# Mutating a Minibinder Against Ribosome-Binding Factor A

Target, bacterial ribosome-binding factor A: MKTYKRANRVKHLLQQEISRILQMDIKDPRVNLVTVTGIKLTDDLREAKVFVSSLDATVERQNLLTALKRATGYIRGELGRQLTLKHIPTIDFVLDDTYDQQERLLHLIDQLHSEESIDEA

Starting minibinder: MTELERLKLKAIELNALFNFENQKEDLKGMPKSEIERELEKQYRDVFRGKATPEQRKAIRRAIKFFVESV

Structure prediction before any mutation:
């Protein structure tokens, strides 16, 4: 039970911290507008696939992946500093950029901001 | 607020929602108020207590939305 619960907790902690790093630590708007839609960890917790989708539809797919790949070393360093993990997994970014997923993101934003018209646009 | 800043806040909201969805099975059976407090605590820790007022509002909006949708 502790190992299973710890593994699940590692997954969501990674998602939270990776999202924060992309949004707050890296000075690149292409990266800042990325949403982490999910993480898949290997059973040994050594490899993580990080699924991402971008709010910026104008960013070319390979340019985004290159920016994320360049950031991987920094991301792993920050994870080691911020999280108490025995091993920091390798990070492999995978675009989750299907039309249905992008439409889902826009719909969620609309639902979250049903009162957004009150705020300055 | 610039359009870029507004989009960054929307990305924060979406990232929070997807993270909460990833935890949904772990949160089942908890009262809604307990879920809200737990998720607020998690994001206070993630942001190191340094979230801006706008970022805190974005996170709270995502939390309320998630809790109501569960």
């Amino acid at each position: 039970m502790k190992t299973y619960k710890r593994a699940n907790r590692v997954k969501h902690l990674l998602q939270q911290e990776i999202s924060r790093i992309l949004q707050m630590d890296i000075k690149d708007p292409r990266v800042n507008l990325v949403t982490v839609t999910g993480i898949k960890l290997t059973d040994d917790l050594r490899e993580a696939k990080v699924f991402v989708s971008s709010l910026d539809a104008t960013v070319e797919r390979q340019n985004l992946l290159t920016a994320l790949k360049r950031a991987t070393g920094y991301i792993r360093g920050e994870l080691g500093r911020q999280l108490t993990l025995k091993h920091i997994p390798t990070i492999d970014f995978v675009l989750d950029d299907t039309y249905d997923q992008q439409e889902r993101l826009l719909h969620l934003i609309d639902q979250l901001h049903s009162e957004e018209s009150i705020d300055e646009a | 607020m610039t359009e870029l800043e507004r989009l960054k806040l929307k990305a924060i909201e979406l990232n929070a929602l997807f993270n909460f969805e990833n935890q949904k099975e772990d949160l089942k059976g908890m009262p809604k108020s307990e879920i809200e407090r737990e998720l607020e605590k998690q994001y206070r820790d993630v942001f190191r207590g340094k979230a801006t007022p706008e970022q805190r509002k974005a996170i709270r909006r995502a939390i309320k939305f998630f809790v109501e949708s569960v």

Every structure described here, and every gain, loss or neutral effect, was computed rather than measured.

## 1. Phenylalanine 18 to asparagine

The first design examined phenylalanine 18 to asparagine, in binder helix 1. Predicted binding was enhanced. The ring had rested against target Thr35, Thr37, Arg104, Leu105 and Leu108. Asparagine kept only Thr37 among these but hydrogen-bonded to the backbone of target Val36, while binder Asn22 gained a bond to the backbone of target Thr37. Pairing with this strand's polar backbone was apparently worth more than broad aromatic contact. The design became the baseline.

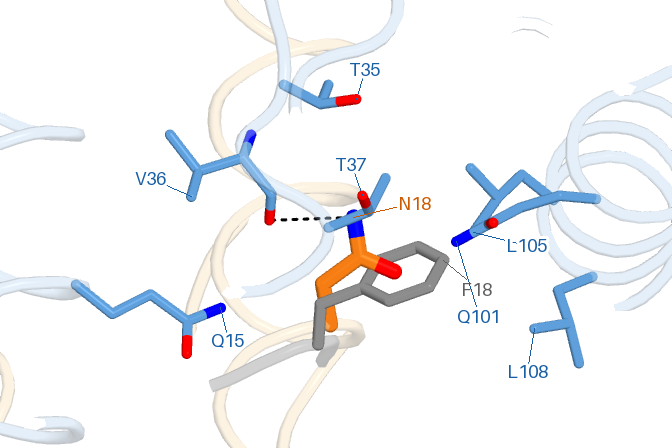
Phenylalanine 18 (gray) to asparagine (orange), with target residues in blue, including Thr35, Val36 and Thr37. Only one of the repeated predictions is pictured each time, with dashes for its possible hydrogen bonds; the text follows the consensus of the predictions, so the two can differ.

## 2. Arginine 48 to methionine

Introducing arginine 48 to methionine, in a binder loop, brought a decline in predicted binding. Arginine had formed a salt bridge with target Glu17 and a hydrogen bond with target Gln82; methionine found no lasting partner. Those polar links probably outweighed any repulsion from nearby target Arg20. Arginine was retained.

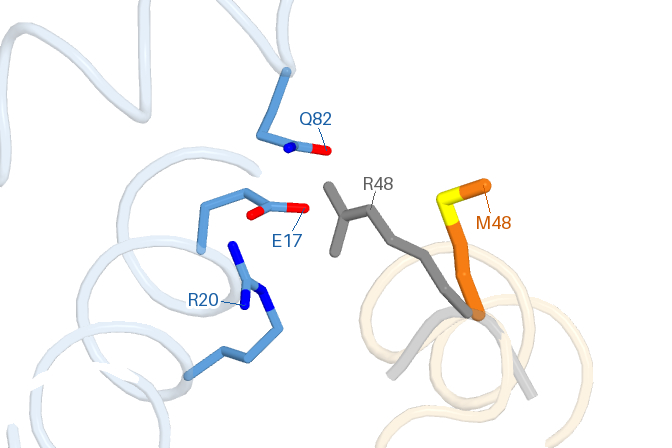
Arginine 48 to methionine, with target Glu17, Arg20 and Gln82.

## 3. Asparagine 19 to serine, phenylalanine 65 to tyrosine

As modelled, asparagine 19 to serine with phenylalanine 65 to tyrosine was a gain for binding. In helix 1, the shorter serine preserved a hydrogen bond to target Gln16 while giving up packing against target Gln15 and Gln16. In helix 3, tyrosine covered target Leu108 and Leu112 as phenylalanine had. Elsewhere, the backbone of binder Val46 gained a bond to target Arg20, and binder Asn15 lost its bond to target Val34. Neither mutation could be credited alone, and both were carried forward.

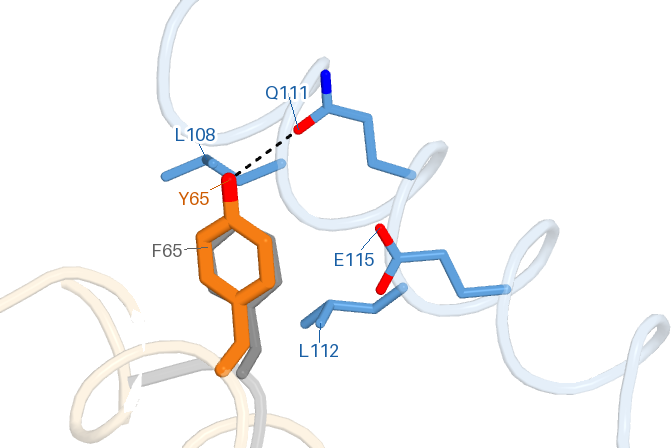
Phenylalanine 65 to tyrosine, with target Leu108, Gln111, Leu112 and Glu115.

## 4. Glutamine 23 to methionine

The design carrying glutamine 23 to methionine, in helix 1, underperformed the baseline in predicted binding. Methionine maintained contact with target His12 and reached target Gln16, but binder Asn18 lost its bond to the backbone of target Val36. The added packing may have been poor compensation for that bond. The mutation was dropped.

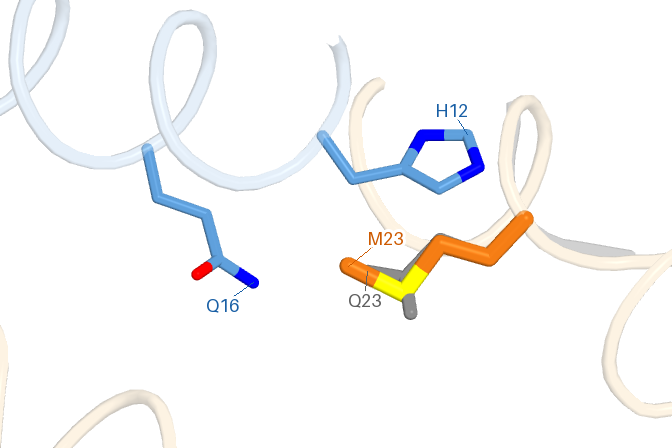
Binder glutamine 23 to methionine, with target His12 and Gln16.

## 5. Asparagine 15 to aspartate, leucine 17 to glycine, arginine 48 to lysine

With asparagine 15 to aspartate, leucine 17 to glycine and arginine 48 to lysine, predicted affinity fell sharply. Aspartate still bonded to the backbone of target Val36, but glycine lost leucine's contact with target Ile109, and lysine only grazed target Gln82, arginine's hydrogen-bond partner. The binder also shifted on the target. Glycine may have loosened helix 1, though its effect was not isolated. The baseline stood.

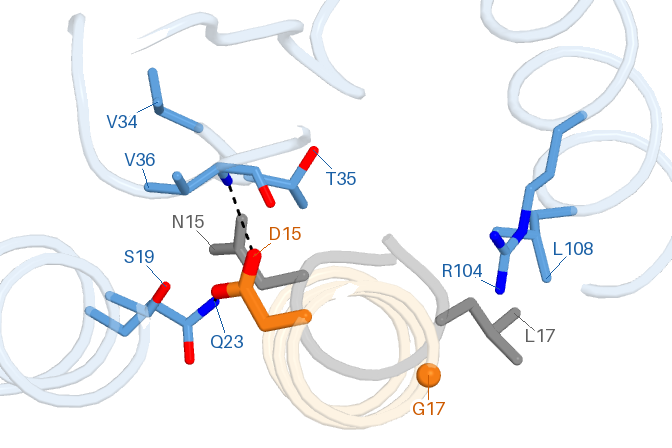
Asparagine 15 to aspartate and leucine 17 to glycine, with target residues including Ser19, Gln23, Val36 and Leu108.

## 6. Arginine 37 to lysine

This design examined arginine 37 to lysine, in helix 2. Computed binding was essentially unaffected. Neither side chain engaged the target consistently, and the positive charge was conserved, which plausibly explained the indifference. The baseline kept arginine.

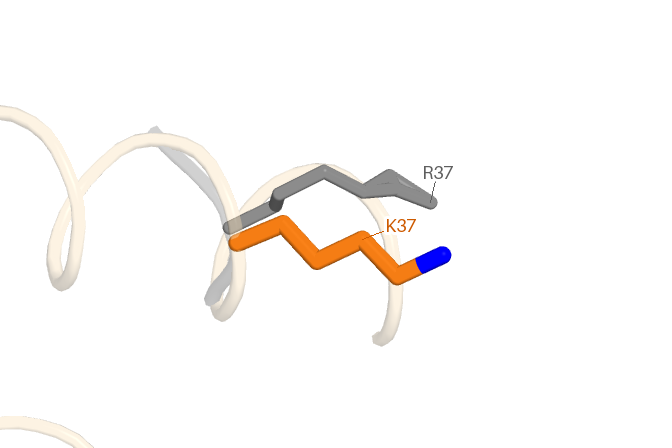
Arginine 37 to lysine, with no target residue near enough to be drawn.

## 7. Asparagine 18 to serine, glutamine 55 to phenylalanine

Introducing asparagine 18 to serine and glutamine 55 to phenylalanine gave a decline in expected binding. Serine preserved the bond to the backbone of target Val36 and added one to target Gln15, but lost contact with target Thr37. In helix 3, phenylalanine settled against target Met24, which glutamine had only brushed. Binder Leu4 and Lys10 parted from target Leu33 and Leu55, respectively. These mixed changes did not clearly explain the decline, and neither mutation was kept.

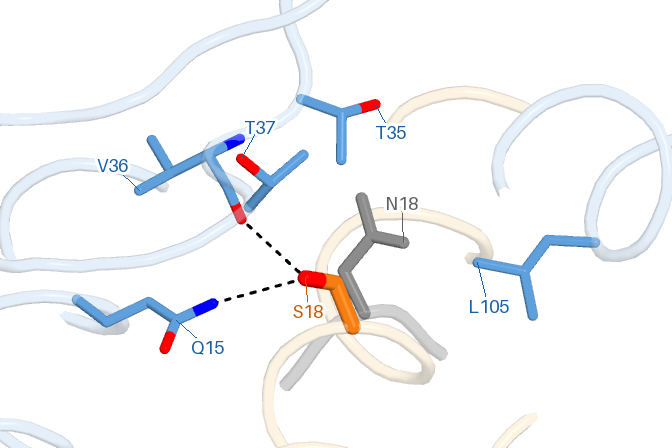
Asparagine 18 to serine, with target residues including Gln15, Val36 and Thr37.

## 8. Asparagine 18 to aspartate, phenylalanine 47 to tyrosine, tyrosine 65 to alanine

Taken together, asparagine 18 to aspartate, phenylalanine 47 to tyrosine and tyrosine 65 to alanine were a predicted loss for binding. Aspartate formed a salt bridge with target Arg104 but lost the bond to target Val36, perhaps because a carboxylate cannot donate a hydrogen bond to a backbone carbonyl. Binder Tyr47, in helix 2, stayed against target Arg20 and Met24 and added a bond to target Gln23. Alanine relinquished target Leu108 and Leu112. The cost could not be assigned to one mutation, and the baseline was unchanged.

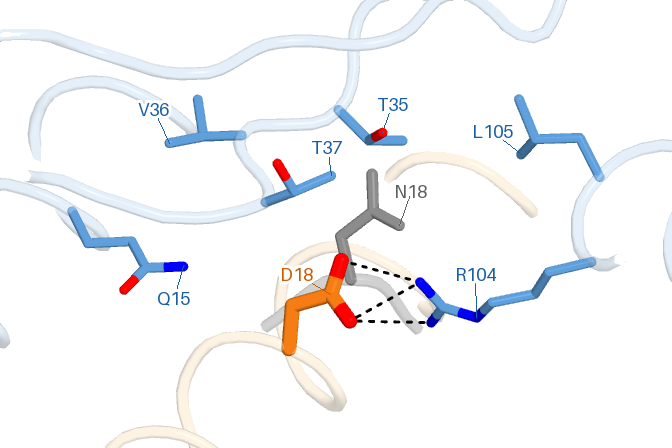
Asparagine 18 to aspartate, with target residues including Val36, Thr37 and Arg104.

## 9. Asparagine 18 to methionine, valine 46 to histidine

The design combining asparagine 18 to methionine and valine 46 to histidine greatly underperformed the baseline in modelled binding. Methionine touched target Thr37 but could not reproduce the hydrogen bond to target Val36. In helix 2, histidine remained against target Arg20, but the binder's backbone bond to that residue and valine's contact with target Gln16 disappeared. Weakening both helices' attachments may have compounded the cost. Both mutations were discarded.

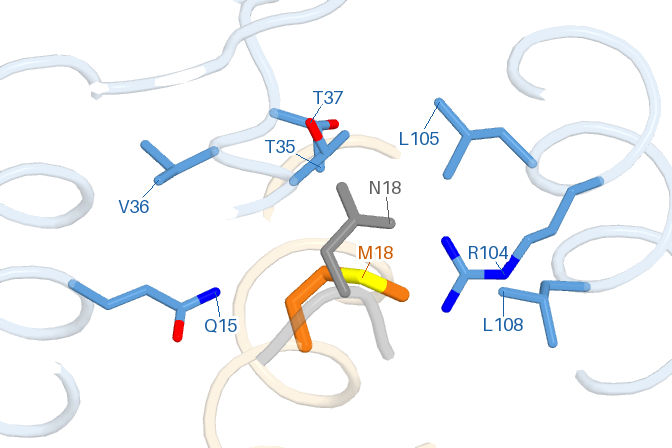
Asparagine 18 to methionine, with target residues including Thr35, Val36 and Thr37.

## 10. Glutamine 23 to threonine, tyrosine 65 to lysine

Predicted affinity for the design with glutamine 23 to threonine and tyrosine 65 to lysine dropped steeply. Threonine still met target His12, whereas lysine left target Leu108 and Leu112 and only skimmed target Gln111. The binder moved, and its Glu13 and Leu14 lost target Ile109. A charge beside the target's leucines was a plausible cause, although threonine, a poor helix former, could also have contributed. The baseline remained.

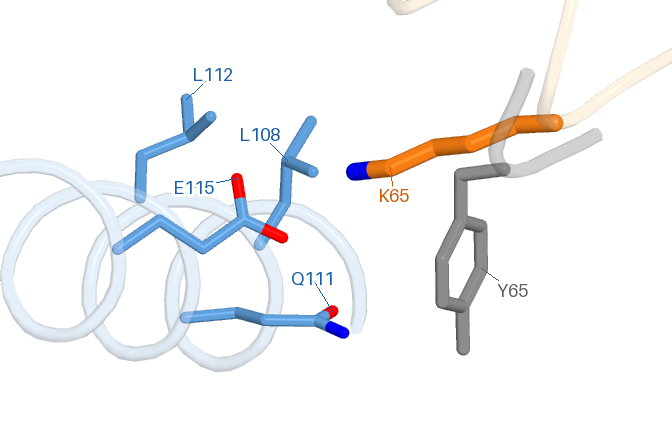
Tyrosine 65 to lysine, with target Leu108, Gln111, Leu112 and Glu115.

## 11. Valine 46 to tyrosine

Here valine 46 to tyrosine was examined, and predicted binding was diminished. Tyrosine kept valine's packing against target Gln16 and Arg20, and hydrogen-bonded to target Gln23 and the backbone of target Ser19 and Arg20. However, binder Ile12 lost packing with target Gln23, binder Asn15 with target Ser19, and binder Asn18 lost its bond to target Val36. The large ring seemingly gained its contacts at the expense of helix 1. Valine was retained.

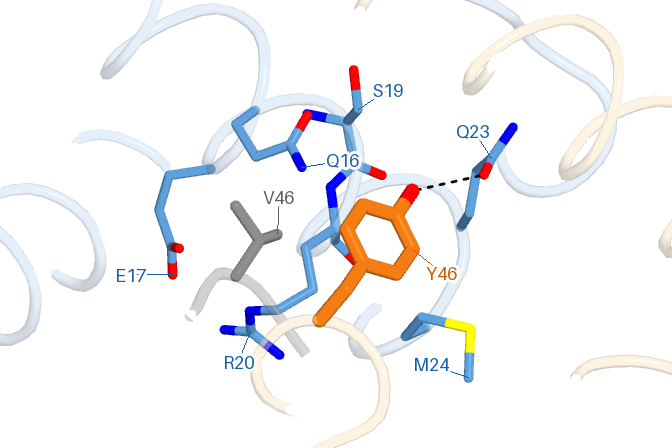
Valine 46 to tyrosine, with target residues including Gln16, Ser19, Arg20 and Gln23.

## 12. Aspartate 26 to asparagine, glutamine 42 to tyrosine, tyrosine 43 to phenylalanine

Introducing aspartate 26 to asparagine, glutamine 42 to tyrosine and tyrosine 43 to phenylalanine produced a large decline in computed binding. In helix 1, asparagine lost aspartate's hydrogen bonds to target Asn8 and His12. In helix 2, binder Tyr42 touched target Gln16 without glutamine's hydrogen bond, and binder Phe43 no longer held contact with it. This polar face of the target was probably left short of partners. None of the mutations was kept.

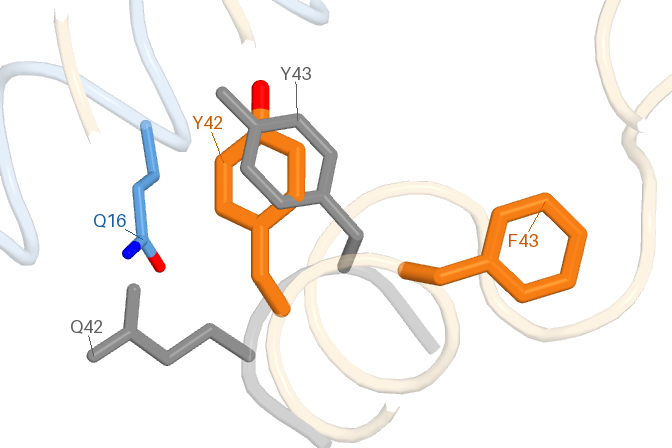
Glutamine 42 to tyrosine and tyrosine 43 to phenylalanine, with target Gln16.

## 13. Lysine 8 to tryptophan, asparagine 18 to arginine, serine 19 to tyrosine

By prediction, lysine 8 to tryptophan, asparagine 18 to arginine and serine 19 to tyrosine were a heavy loss for binding. The original residues had engaged target Asn32, Val36 and Gln16, respectively. The mutant could not be placed reliably, so its contacts were unknown, though so much added bulk along helix 1 may have prevented a close fit. The baseline stood.

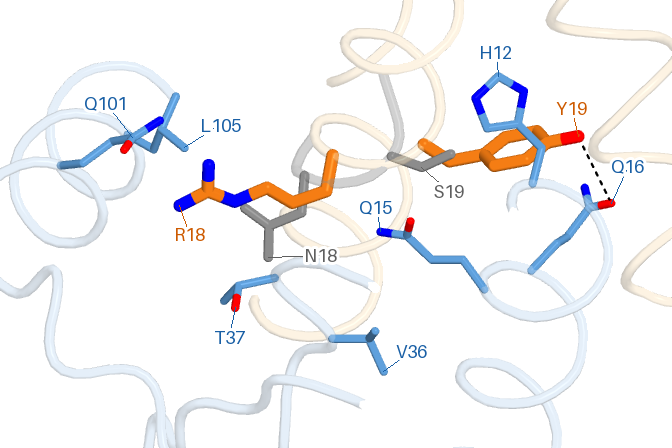
Asparagine 18 to arginine and serine 19 to tyrosine, with target residues including Gln15, Gln16, Val36 and Thr37.

## 14. Asparagine 15 to phenylalanine, tyrosine 65 to glutamate

The design with asparagine 15 to phenylalanine and tyrosine 65 to glutamate fell far short of the baseline in predicted binding. Its position on the target was uncertain, leaving only chemical inference. Phenylalanine lacked the amide that had bonded to the backbone of target Val36, and glutamate put a charge where a ring had covered target Leu108 and Leu112. Either could have been responsible, and neither was retained.

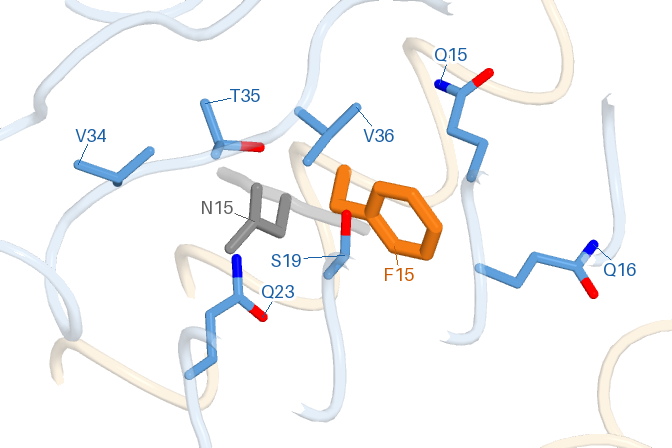
Asparagine 15 to phenylalanine, with target residues including Ser19, Gln23, Val34 and Val36.

## 15. Glutamine 23 to histidine, tyrosine 43 to methionine, tyrosine 65 to alanine

With glutamine 23 to histidine, tyrosine 43 to methionine and tyrosine 65 to alanine, predicted affinity went up. Histidine and methionine preserved contact with target His12 and Gln16, respectively, while alanine scarcely reached target Leu108 and Leu112. Binder Asn15 recovered its bond to the backbone of target Val34 and its contact with target Gln23, although binder Ser19, Asp26 and Val46 lost hydrogen bonds. The contacts offered no clear explanation, but a ring at binder position 65 was evidently dispensable here. All three mutations entered the baseline.

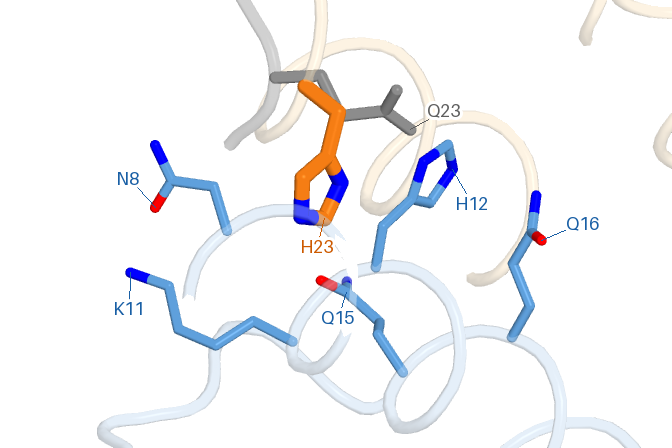
Binder glutamine 23 to histidine, with target residues including Asn8, His12 and Gln16.

## 16. Lysine 10 to methionine, aspartate 26 to serine

This design examined lysine 10 to methionine and aspartate 26 to serine, both in helix 1. Predicted binding was greatly diminished, and no dependable arrangement of the complex emerged. Lysine had lain against target Leu55 and formed a salt bridge with target Asp110, whereas binder Asp26 no longer had a persistent partner. Losing the salt bridge was therefore a plausible, though unisolated, cause. Both mutations were discarded.

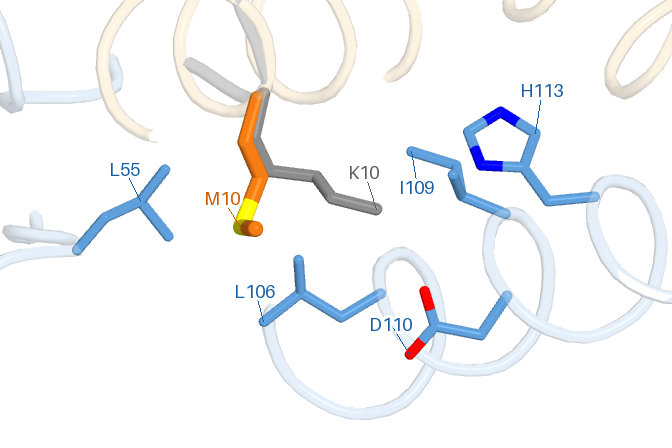
Lysine 10 to methionine, overlaid on the baseline's pose, with target residues including Leu55, Ile109 and Asp110.

## The resulting binder and the target's preferences

Design 15 was the best overall, with predicted binding far better than at the start. It carried phenylalanine 18 to asparagine, asparagine 19 to serine, glutamine 23 to histidine, tyrosine 43 to methionine and, by way of tyrosine, phenylalanine 65 to alanine.

Final sequence: MTELERLKLKAIELNALNSFENHKEDLKGMPKSEIERELEKQMRDVFRGKATPEQRKAIRRAIKAFVESV

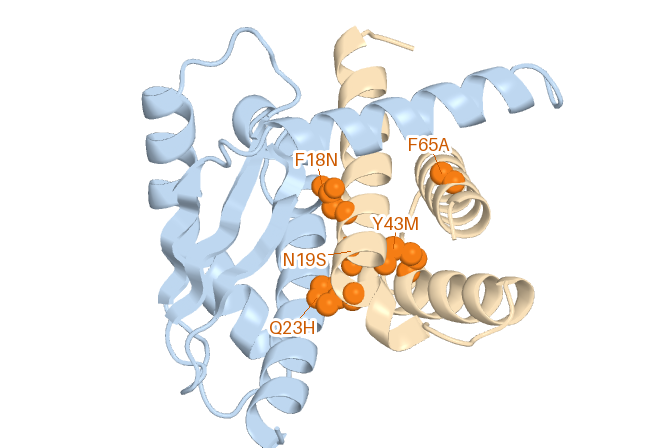
The final complex, with the target pale blue, the binder pale orange and side chains that differ from the start as orange spheres.

The predictions favored a binder whose first helix offered small, neutral amides to the backbone of the target strand from Val34 to Thr37. Binder Asn15, Asn18 and Asn22 filled this role, with the most direct evidence for Asn18. Nonpolar contacts flanked them: binder Leu4, Leu7 and Ala11 met target Leu33, and binder Leu14 and Leu17 met target Leu105 and Ile109.

They also favored arginine at binder position 48, facing target Glu17 and Gln82, and compact valine at 46. Combined mutations gave more tentative support to lysine at 10, a hydrogen-bonding glutamine at 42, histidine at 23, methionine at 43 and an uncharged residue at 65.

The predictions argued against bulky side chains at binder positions 18 and 46 and methionine at 23 or 48, and, less certainly, against an aromatic ring at 15 or glycine at 17. Extra local contacts did not improve predicted binding in any design that gave up the bond between binder position 18 and the target's backbone.